Two chains meet in this tutorial: a stretch of the flagellar protein FliJ from *Helicobacter pullorum*, and a nanobody, a small single-domain antibody, meant to bind it.

Target, FliJ: MLETNFKSILKKQEFLLQARLQLIENTQNAQSLLSQLEESKKIIALQEKILSQSKSQLQNGIININDFISDINRLYLLKLEHNYQEIEALMQIFKIRQNLNEWETLYKDL
Starting binder, the first parent sequence: QVQLQESGGGLVQPGGSLRLSCAASGDLSNIFAVGWYRQAPGHQRELVAVKLSSGVERYTESVKGRFTISRDNARKMVYLQMNSLKPEDTAVYYCNALKLSGSSSEADAYDYWGQGTQVTVSS

In silico complex, binder last:
């Protein structure tokens, strides 16, 4: 069937385009995650300095315990987000590798 | 282009140690991750250890506490220190680097592999 064969070729080309677009997206996400991880490290280091200052201020009666606990909670949340971003970055390795394999397989079929 | 060459494999007794080395050459800019993978006969290639450019390290469960990945950027080397080796660690070990390149409109990924080095753990 000539029409059926033509539709099959078009479906393969659609898959090739989608595989390429997915690879671009995953690569861009991975690069963004590396940049976000670098910024997150800087923010955590700053918050650690703030927490050290807050501990001294608490000991000297300059701030109350609620202010100190707020600074601890902020550091905890920053570290939790950083850990999540690390896991996402590791997952991008496998997604990119899977996309590379799909791209090469589909390209060979064309 | 990145070229990877492994060395340091060999025969070792259970409980012994080996240090695998991976010499990298070429354009080493924009490396996202380096890693070590292994393949035993009749098995698929599996992750052993990976290190992101951020410094994050991950290990497969069976090697945690025994293996350590490291990277020396000045010497262009990736290492795998393998301690307390077991017979199930017998495999061909491959060095890997994943490079990301391009701008947001032309982003691309390149997956580089070495030739492999045999590690055999046997009494």

Residues are numbered sequentially along each chain, not by an antibody scheme. The structures and the effects on binding described here are a prediction model's reasonable guesses; nobody has measured them.

The site lies on helical parts of FliJ. One stretch runs from R20 to K41, the other from E86 to L100. Between them they offer greasy side chains (L34, A89, L90, I93, I96) edged by charged ones (R20, K41, E86, R97). In the starting model, the binder's F32 and A33, from the first binding loop (CDR1), sit on the greasy part with L52 from CDR2 and L98 and L100 from CDR3. Around them, the binder's D108 forms a salt bridge with the target's R20, and D111 forms one with R97. Each round substitutes one or two binder residues in the current parent sequence, and the result is compared with that parent.

Begin in CDR3. S101 makes only slight contact with the target's Q31, while D108 holds R20 through its salt bridge. In the computational model, does S101R/D108G tighten or loosen the complex? Neither; the predicted binding is about unchanged, and the parent sequence stays. R101 now grazes T27, and the backbone of G108 hydrogen-bonds to T27, though S104 loses its backbone bond to Q28. The new backbone bond may help offset the lost charge pair.

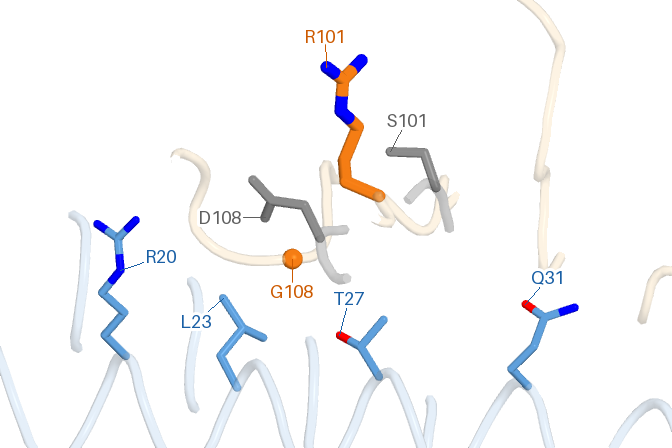
S101R and D108G near the target's R20, L23, T27 and Q31, with old side chains gray, new ones orange and target residues blue. The close-ups each come from a single predicted structure, whose polar contacts are dashed; the text counts only contacts that most of the models share.

Further along the same loop, A107 rests against T27 and A109 against L100. What is the effect of A107V/A109P on binding? Negative, and by a large margin in the prediction, so the parent sequence is kept. The model settles on no reliable placement, which leaves no new contacts to read. Proline stiffens a backbone, and that may disturb the loop, but the pair can't be separated.

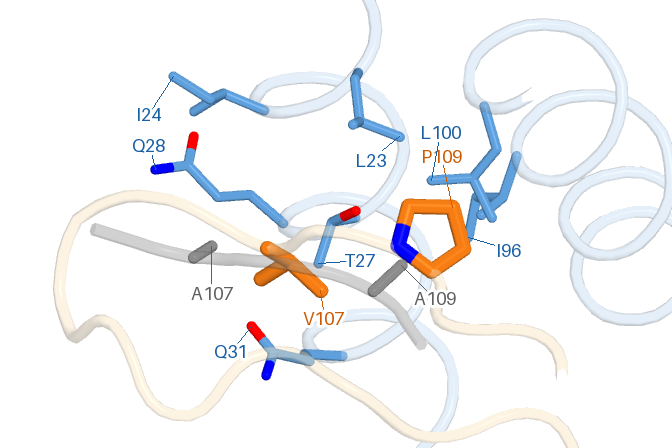
A107V and A109P laid onto the parent's pose, near the target's L23, I24, T27, Q28, Q31, I96 and L100.

Now the greasy center. F32 touches A30, L34, A89 and I93 on the target; L98 touches I93 and I96. Does F32Y/L98G make this binder stickier? No, it is predicted to be far less sticky, and the parent sequence remains. Again the model gives no dependable pose. Glycine has no side chain to put against the two isoleucines, a likely weakness, though F32Y changes at the same time.

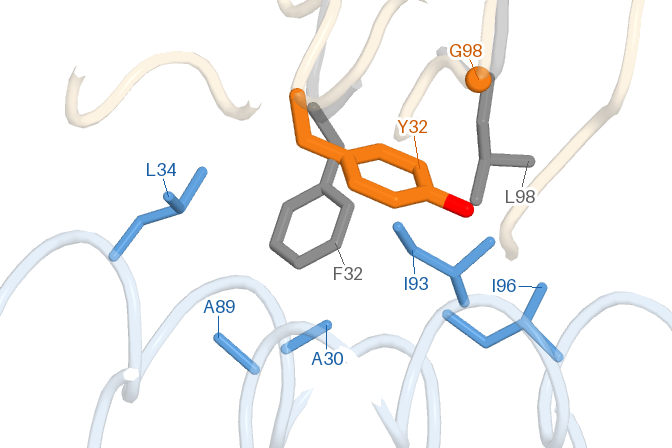
F32Y and L98G laid onto the parent's pose, near the target's A30, L34, A89, I93 and I96.

L100 sits against T27, A30 and Q31. Predict the direction in which L100I, on its own, shifts affinity for the target. Upward; affinity likely rises, and the variant becomes the new parent sequence. I100 keeps T27 and Q31 and swaps A30 for I96, while A107 lets go of T27. Isoleucine is as greasy as leucine but branches closer to the backbone, a shape that may suit this spot better.

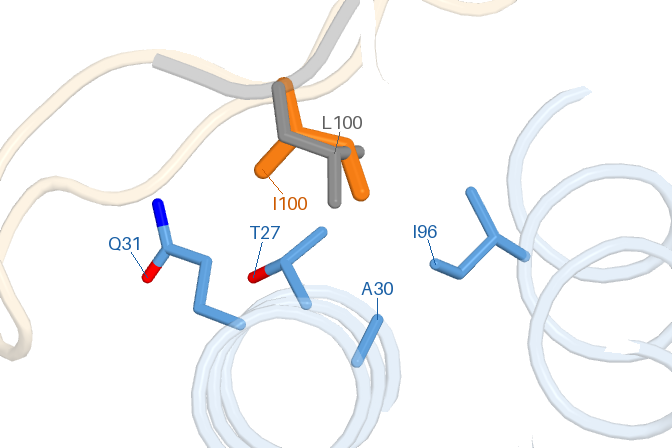
L100I near the target's T27, A30, Q31 and I96.

Next come both acids at once: D108, bridged to R20, and D111, bridged to R97. In the computational model, does D108Q/D111W tighten or loosen the complex? It loosens it greatly, and the parent sequence stands. No trustworthy pose emerges. Both substitutions remove a negative charge that faces an arginine, which probably hurts, but the round can't say which loss matters more.

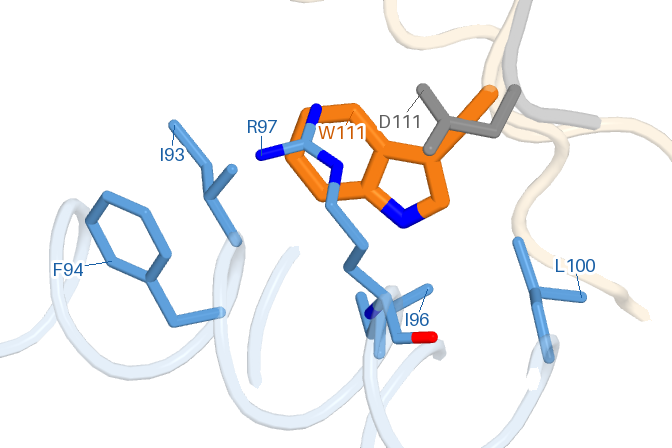
D111W laid onto the parent's pose, near the target's I93, F94, I96, R97 and L100.

Move to CDR2, where L52 touches I93 and V56 touches E86. What is the effect of L52I/V56Y on binding? Positive, by prediction, and the double variant becomes the parent sequence. I52 now reaches A89 and L90 as well as I93, and Y56 adds L90 to E86. The wider greasy contact plausibly helps, with the credit shared between the two.

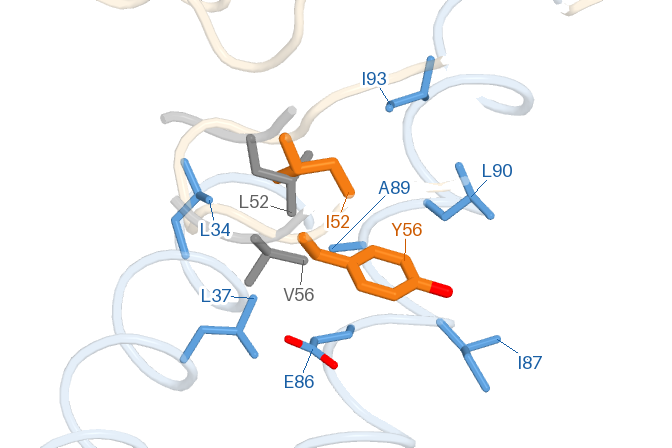
L52I and V56Y near the target's L34, L37, E86, I87, A89, L90 and I93.

Y56 now touches E86 and L90, and the backbone of S104 hydrogen-bonds to Q28. Does Y56K/S104T make this binder stickier, given that lysine would face an acid? No, it is predicted to be far less sticky; the parent sequence is retained. K56 still meets E86 and L90, but T104 only brushes Q28 and Q31 without the backbone bond, and I52 loses A89. That missing bond may contribute, though these contacts don't fully explain so large a drop.

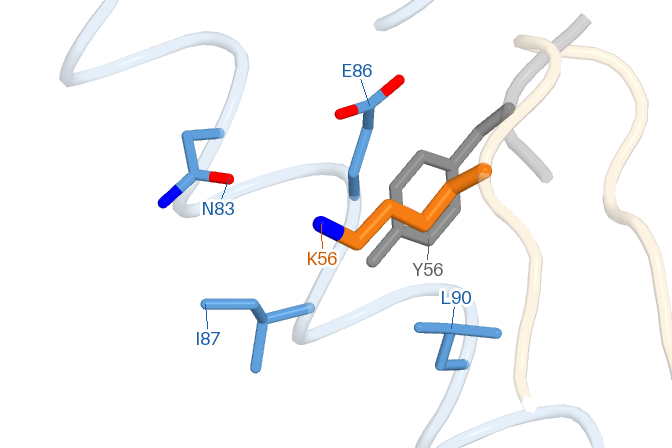
Y56K near the target's N83, E86, I87 and L90.

A33 is a small residue touching I93, and S104 still has its backbone bond to Q28. Predict the direction in which A33L/S104D shifts affinity for the target. Downward; affinity likely drops a long way, and the parent sequence is unchanged. The model finds no convincing pose. Leucine is much bulkier than alanine and may not fit, but S104D could be just as responsible.

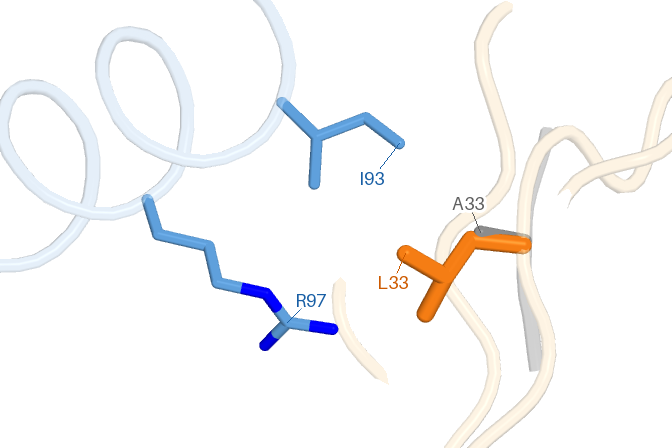
A33L near the target's I93 and R97.

Return to D108 and its salt bridge with R20, this time with a single, gentle-looking substitution that keeps the negative charge. In the computational model, does D108E tighten or loosen the complex? It loosens it, and by a lot, so the parent sequence stays. E108 merely grazes R20 and T27, and the salt bridge is gone. The side chain is longer by one carbon, and that extra length seems to fit poorly here.

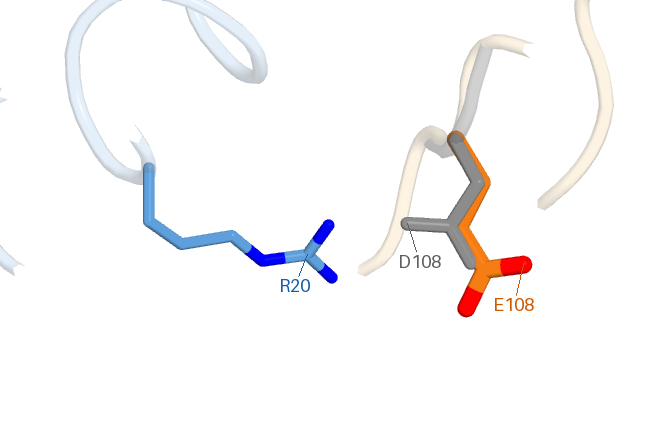
D108E near the target's R20.

F32 still covers A30, L34, A89 and I93, and R58 lies against L90. F32Y comes back here with a different partner. What is the effect of F32Y/R58P on binding? Positive in the prediction, and the variant becomes the parent sequence. Y32 keeps all four contacts, and its side chain adds a hydrogen bond to the backbone of A89. P58 still touches L90, and L47 gains F94. The added hydrogen bond is a likely help, but the two substitutions share the credit.

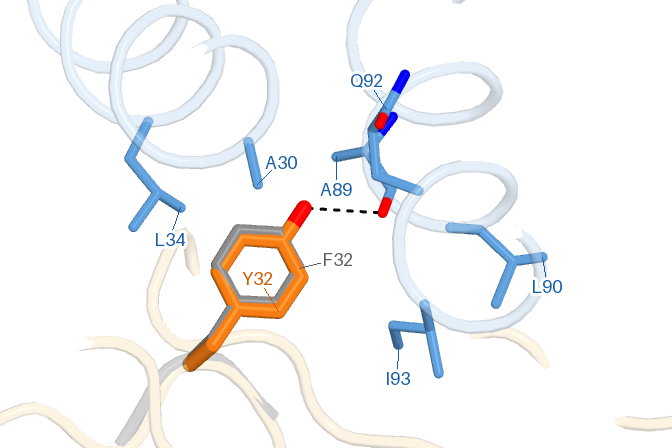
F32Y near the target's A30, L34, A89, L90, Q92 and I93.

What if position 32 shrinks? Y32 has its four greasy contacts and its bond to A89, and A109 touches L100. Does Y32V/A109G make this binder stickier? No, far less sticky, the model predicts, and the parent sequence holds. V32 reaches only L34, and G109 just skims L23 and L100. Y56 picks up L90, but I52 loses both A89 and L90. Valine is smaller, with neither ring nor hydroxyl, so it probably can't cover the same surface.

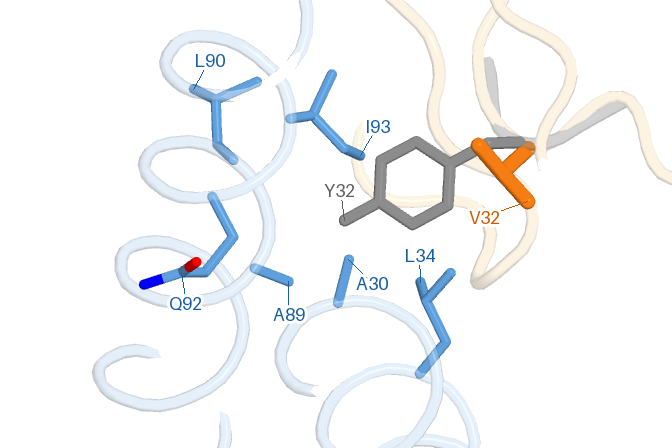
Y32V near the target's A30, L34, A89, L90, Q92 and I93.

S105 lightly touches I24 and Q28, beside D108 and its bridge to R20. Predict the direction in which S105K/D108L shifts affinity for the target. Neither direction; affinity is likely about unchanged, and the parent sequence stays. L108 lies against L23, I24 and T27, K105 lightly touches R20, and E106 gains a backbone hydrogen bond to R20. Leucine's greasy contacts may make up for the lost charge pair.

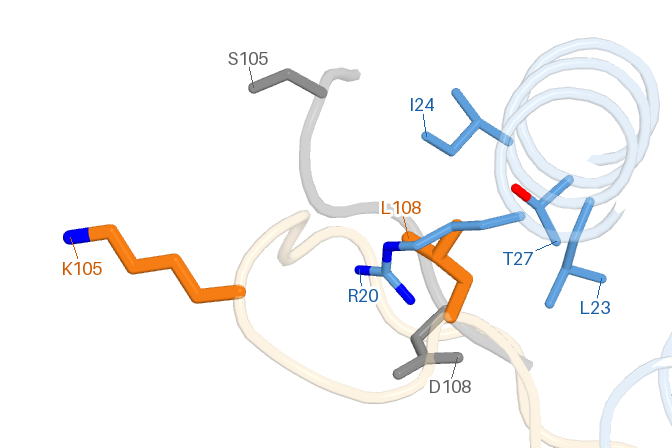
D108L and S105K near the target's R20, L23, I24 and T27.

Y56, which in this parent touches E86, now goes back alone to the valine of the starting binder. In the computational model, does Y56V tighten or loosen the complex? It loosens it, clearly though not drastically, and the parent sequence is kept. V56 still touches E86, so the contact list doesn't explain the loss. Valine's smaller size may mean a thinner contact.

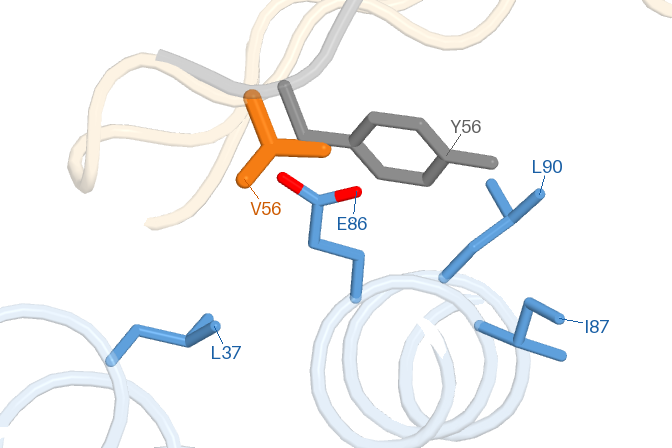
Y56V near the target's L37, E86, I87 and L90.

If a tyrosine suits position 56, perhaps a larger aromatic does too. Y56 touches E86, while L98 sits between I93 and I96. What is the effect of Y56W/L98Y on binding? Negative, strongly so by prediction, and the parent sequence remains. With no reliable pose, there are no new contacts to compare. Both newcomers are bulkier and may crowd the interface, but neither can be blamed alone.

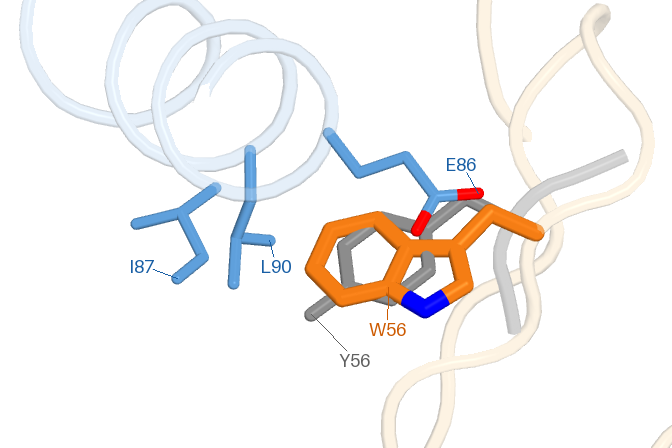
Y56W laid onto the parent's pose, near the target's E86, I87 and L90.

S53 sits at the edge of CDR2, in light contact with L34. Does S53D make this binder stickier? No, about equally sticky by prediction, so the parent sequence stays. D53 makes a fuller contact with L34, and A107 gains a backbone hydrogen bond to T27. An acid has little to gain from a greasy leucine, which may be why the extra contact doesn't count for more.

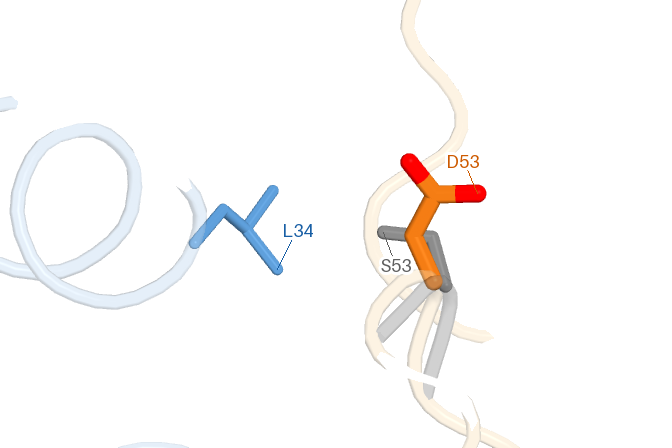
S53D near the target's L34.

Now try positive charge. Y32 has its greasy contacts and its bond to A89; S54 touches L37, and its backbone bonds to K41. Predict the direction in which Y32R/S54K shifts affinity for the target. Downward; affinity likely drops sharply, and the parent sequence is unchanged. The model offers no dependable pose. Arginine's charge is a poor match for the greasy surface under position 32, though S54K may share the blame.

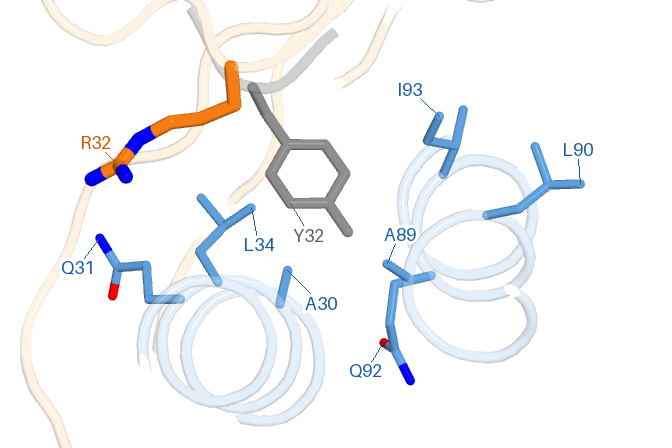
Y32R laid onto the parent's pose, near the target's A30, Q31, L34, A89, L90, Q92 and I93.

Position 32 can also stay aromatic and grow. Y32 touches A30, L34, A89 and I93 and bonds to A89; I100 touches T27 and Q31. In the computational model, does Y32W/I100M tighten or loosen the complex? It loosens it greatly, and the parent sequence stands. W32 meets A30, Q31 and L34 but misses A89 and I93, and M100 keeps only T27. Y37 and Y56 gain contacts with R97 and L90, while I52 loses A89 and L90. Tryptophan's bulk may be what shifts its neighbors.

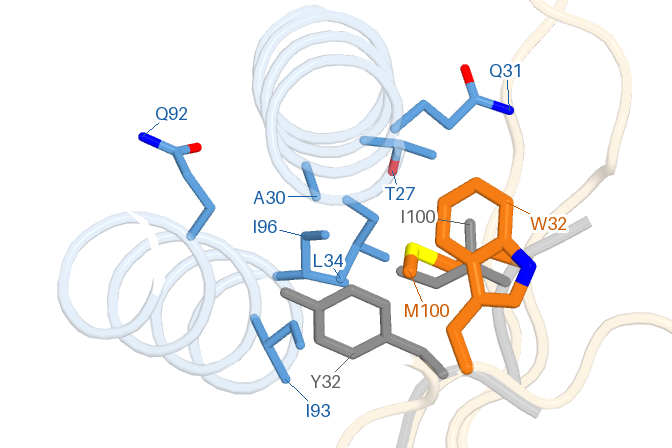
Y32W and I100M near the target's T27, A30, Q31, L34, Q92, I93 and I96.

The same tryptophan returns with another partner, at L98, which touches I93 and I96. What is the effect of Y32W/L98F on binding? Negative, and again large in the prediction; the parent sequence is kept. W32 touches T27, A30, Q31, L34 and I93, and F98 adds R97 to its two isoleucines. Y56 gains I87 and L90. Yet the bond to A89 is gone, A33 loses I93, and I52 loses A89 and L90. Extra bulk seems to cost more than it brings.

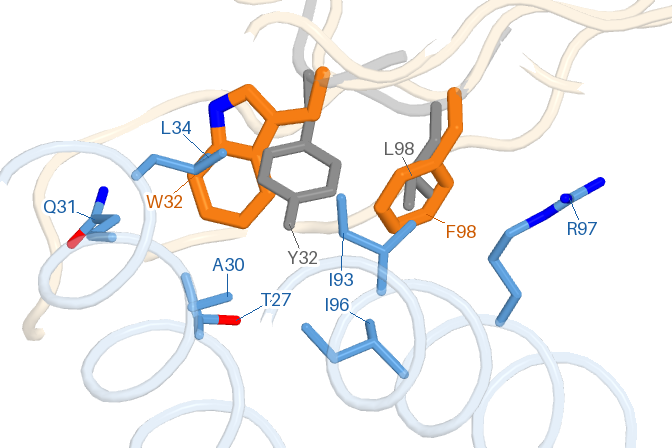
Y32W and L98F near the target's T27, A30, Q31, L34, I93, I96 and R97.

Last, polarity. P58 touches L90, and L98 touches I93 and I96. Does P58D/L98N make this binder stickier? No, far less sticky, the model predicts, and the parent sequence remains. The binder moves to a different place on FliJ, where D58 hydrogen-bonds to Y76 and N98 only grazes R74 and L77. Polar side chains suit the original greasy patch poorly, which may be why the old pose is lost.

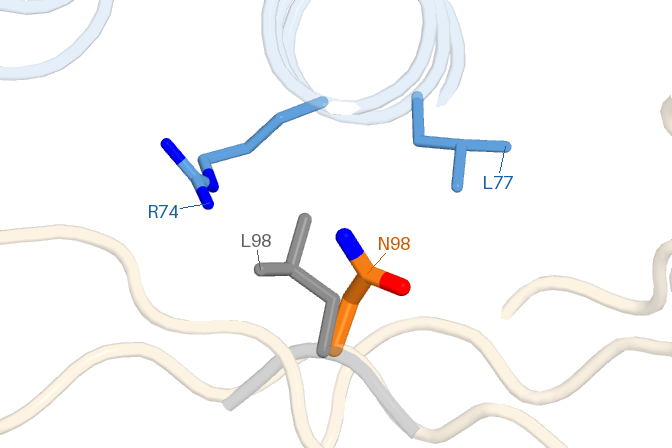
L98N in the new pose, with the old binder laid over it, near the target's R74 and L77.

The overall best is therefore the parent sequence that F32Y/R58P produced, predicted to bind far better than the starting binder. It carries F32Y, L52I, V56Y, R58P and L100I.

Final binder: QVQLQESGGGLVQPGGSLRLSCAASGDLSNIYAVGWYRQAPGHQRELVAVKISSGYEPYTESVKGRFTISRDNARKMVYLQMNSLKPEDTAVYYCNALKISGSSSEADAYDYWGQGTQVTVSS

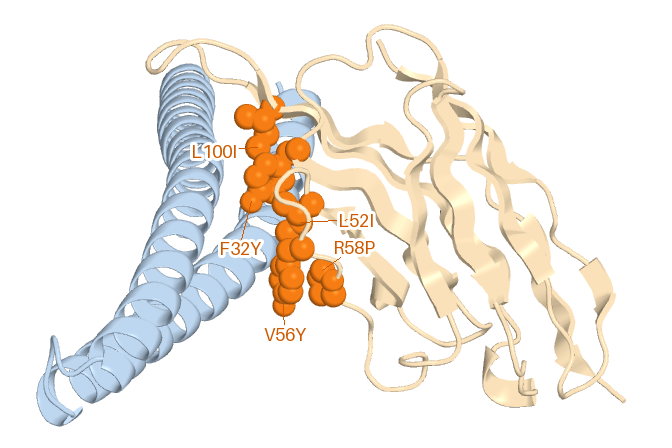
The whole final complex, with the target pale blue, the binder pale orange and the side chains that differ from the start as orange spheres.

What does this face of FliJ want from a binder? The predictions favor a greasy center of well-fitted, medium-sized side chains. Position 32 wants an aromatic that covers A30, L34, A89 and I93. Tyrosine serves well, while valine, arginine and tryptophan all go with large predicted losses, each alongside a second substitution. Position 98 looks best as leucine against I93 and I96: glycine, tyrosine, phenylalanine and asparagine all appear in failing pairs, so the case is consistent but never isolated. Isoleucine is favored at 100, on the evidence of a single substitution, and at 52 as part of a pair.

At position 56, beside E86, tyrosine is predicted to beat valine; lysine and tryptophan fare badly, but only in company. Proline at 58 is acceptable against L90, while aspartate there is doubtful.

Around the rim, charge needs care. D108 pairs with R20, and lengthening it to glutamate is costly in the model. Yet glycine or leucine, each with a partner substitution, holds level when other contacts appear, so the salt bridge is useful rather than indispensable. D111, facing R97, is best left alone, since its only test, a paired one, goes badly. The same caution covers A33, S104, A107 and A109, where every change tried comes in a losing pair. S53 tolerates an acid but gains nothing from it.

Above all, avoid placing charge, extra bulk or an empty space in the greasy center, and judge a substitution by whether its neighbors keep their contacts too.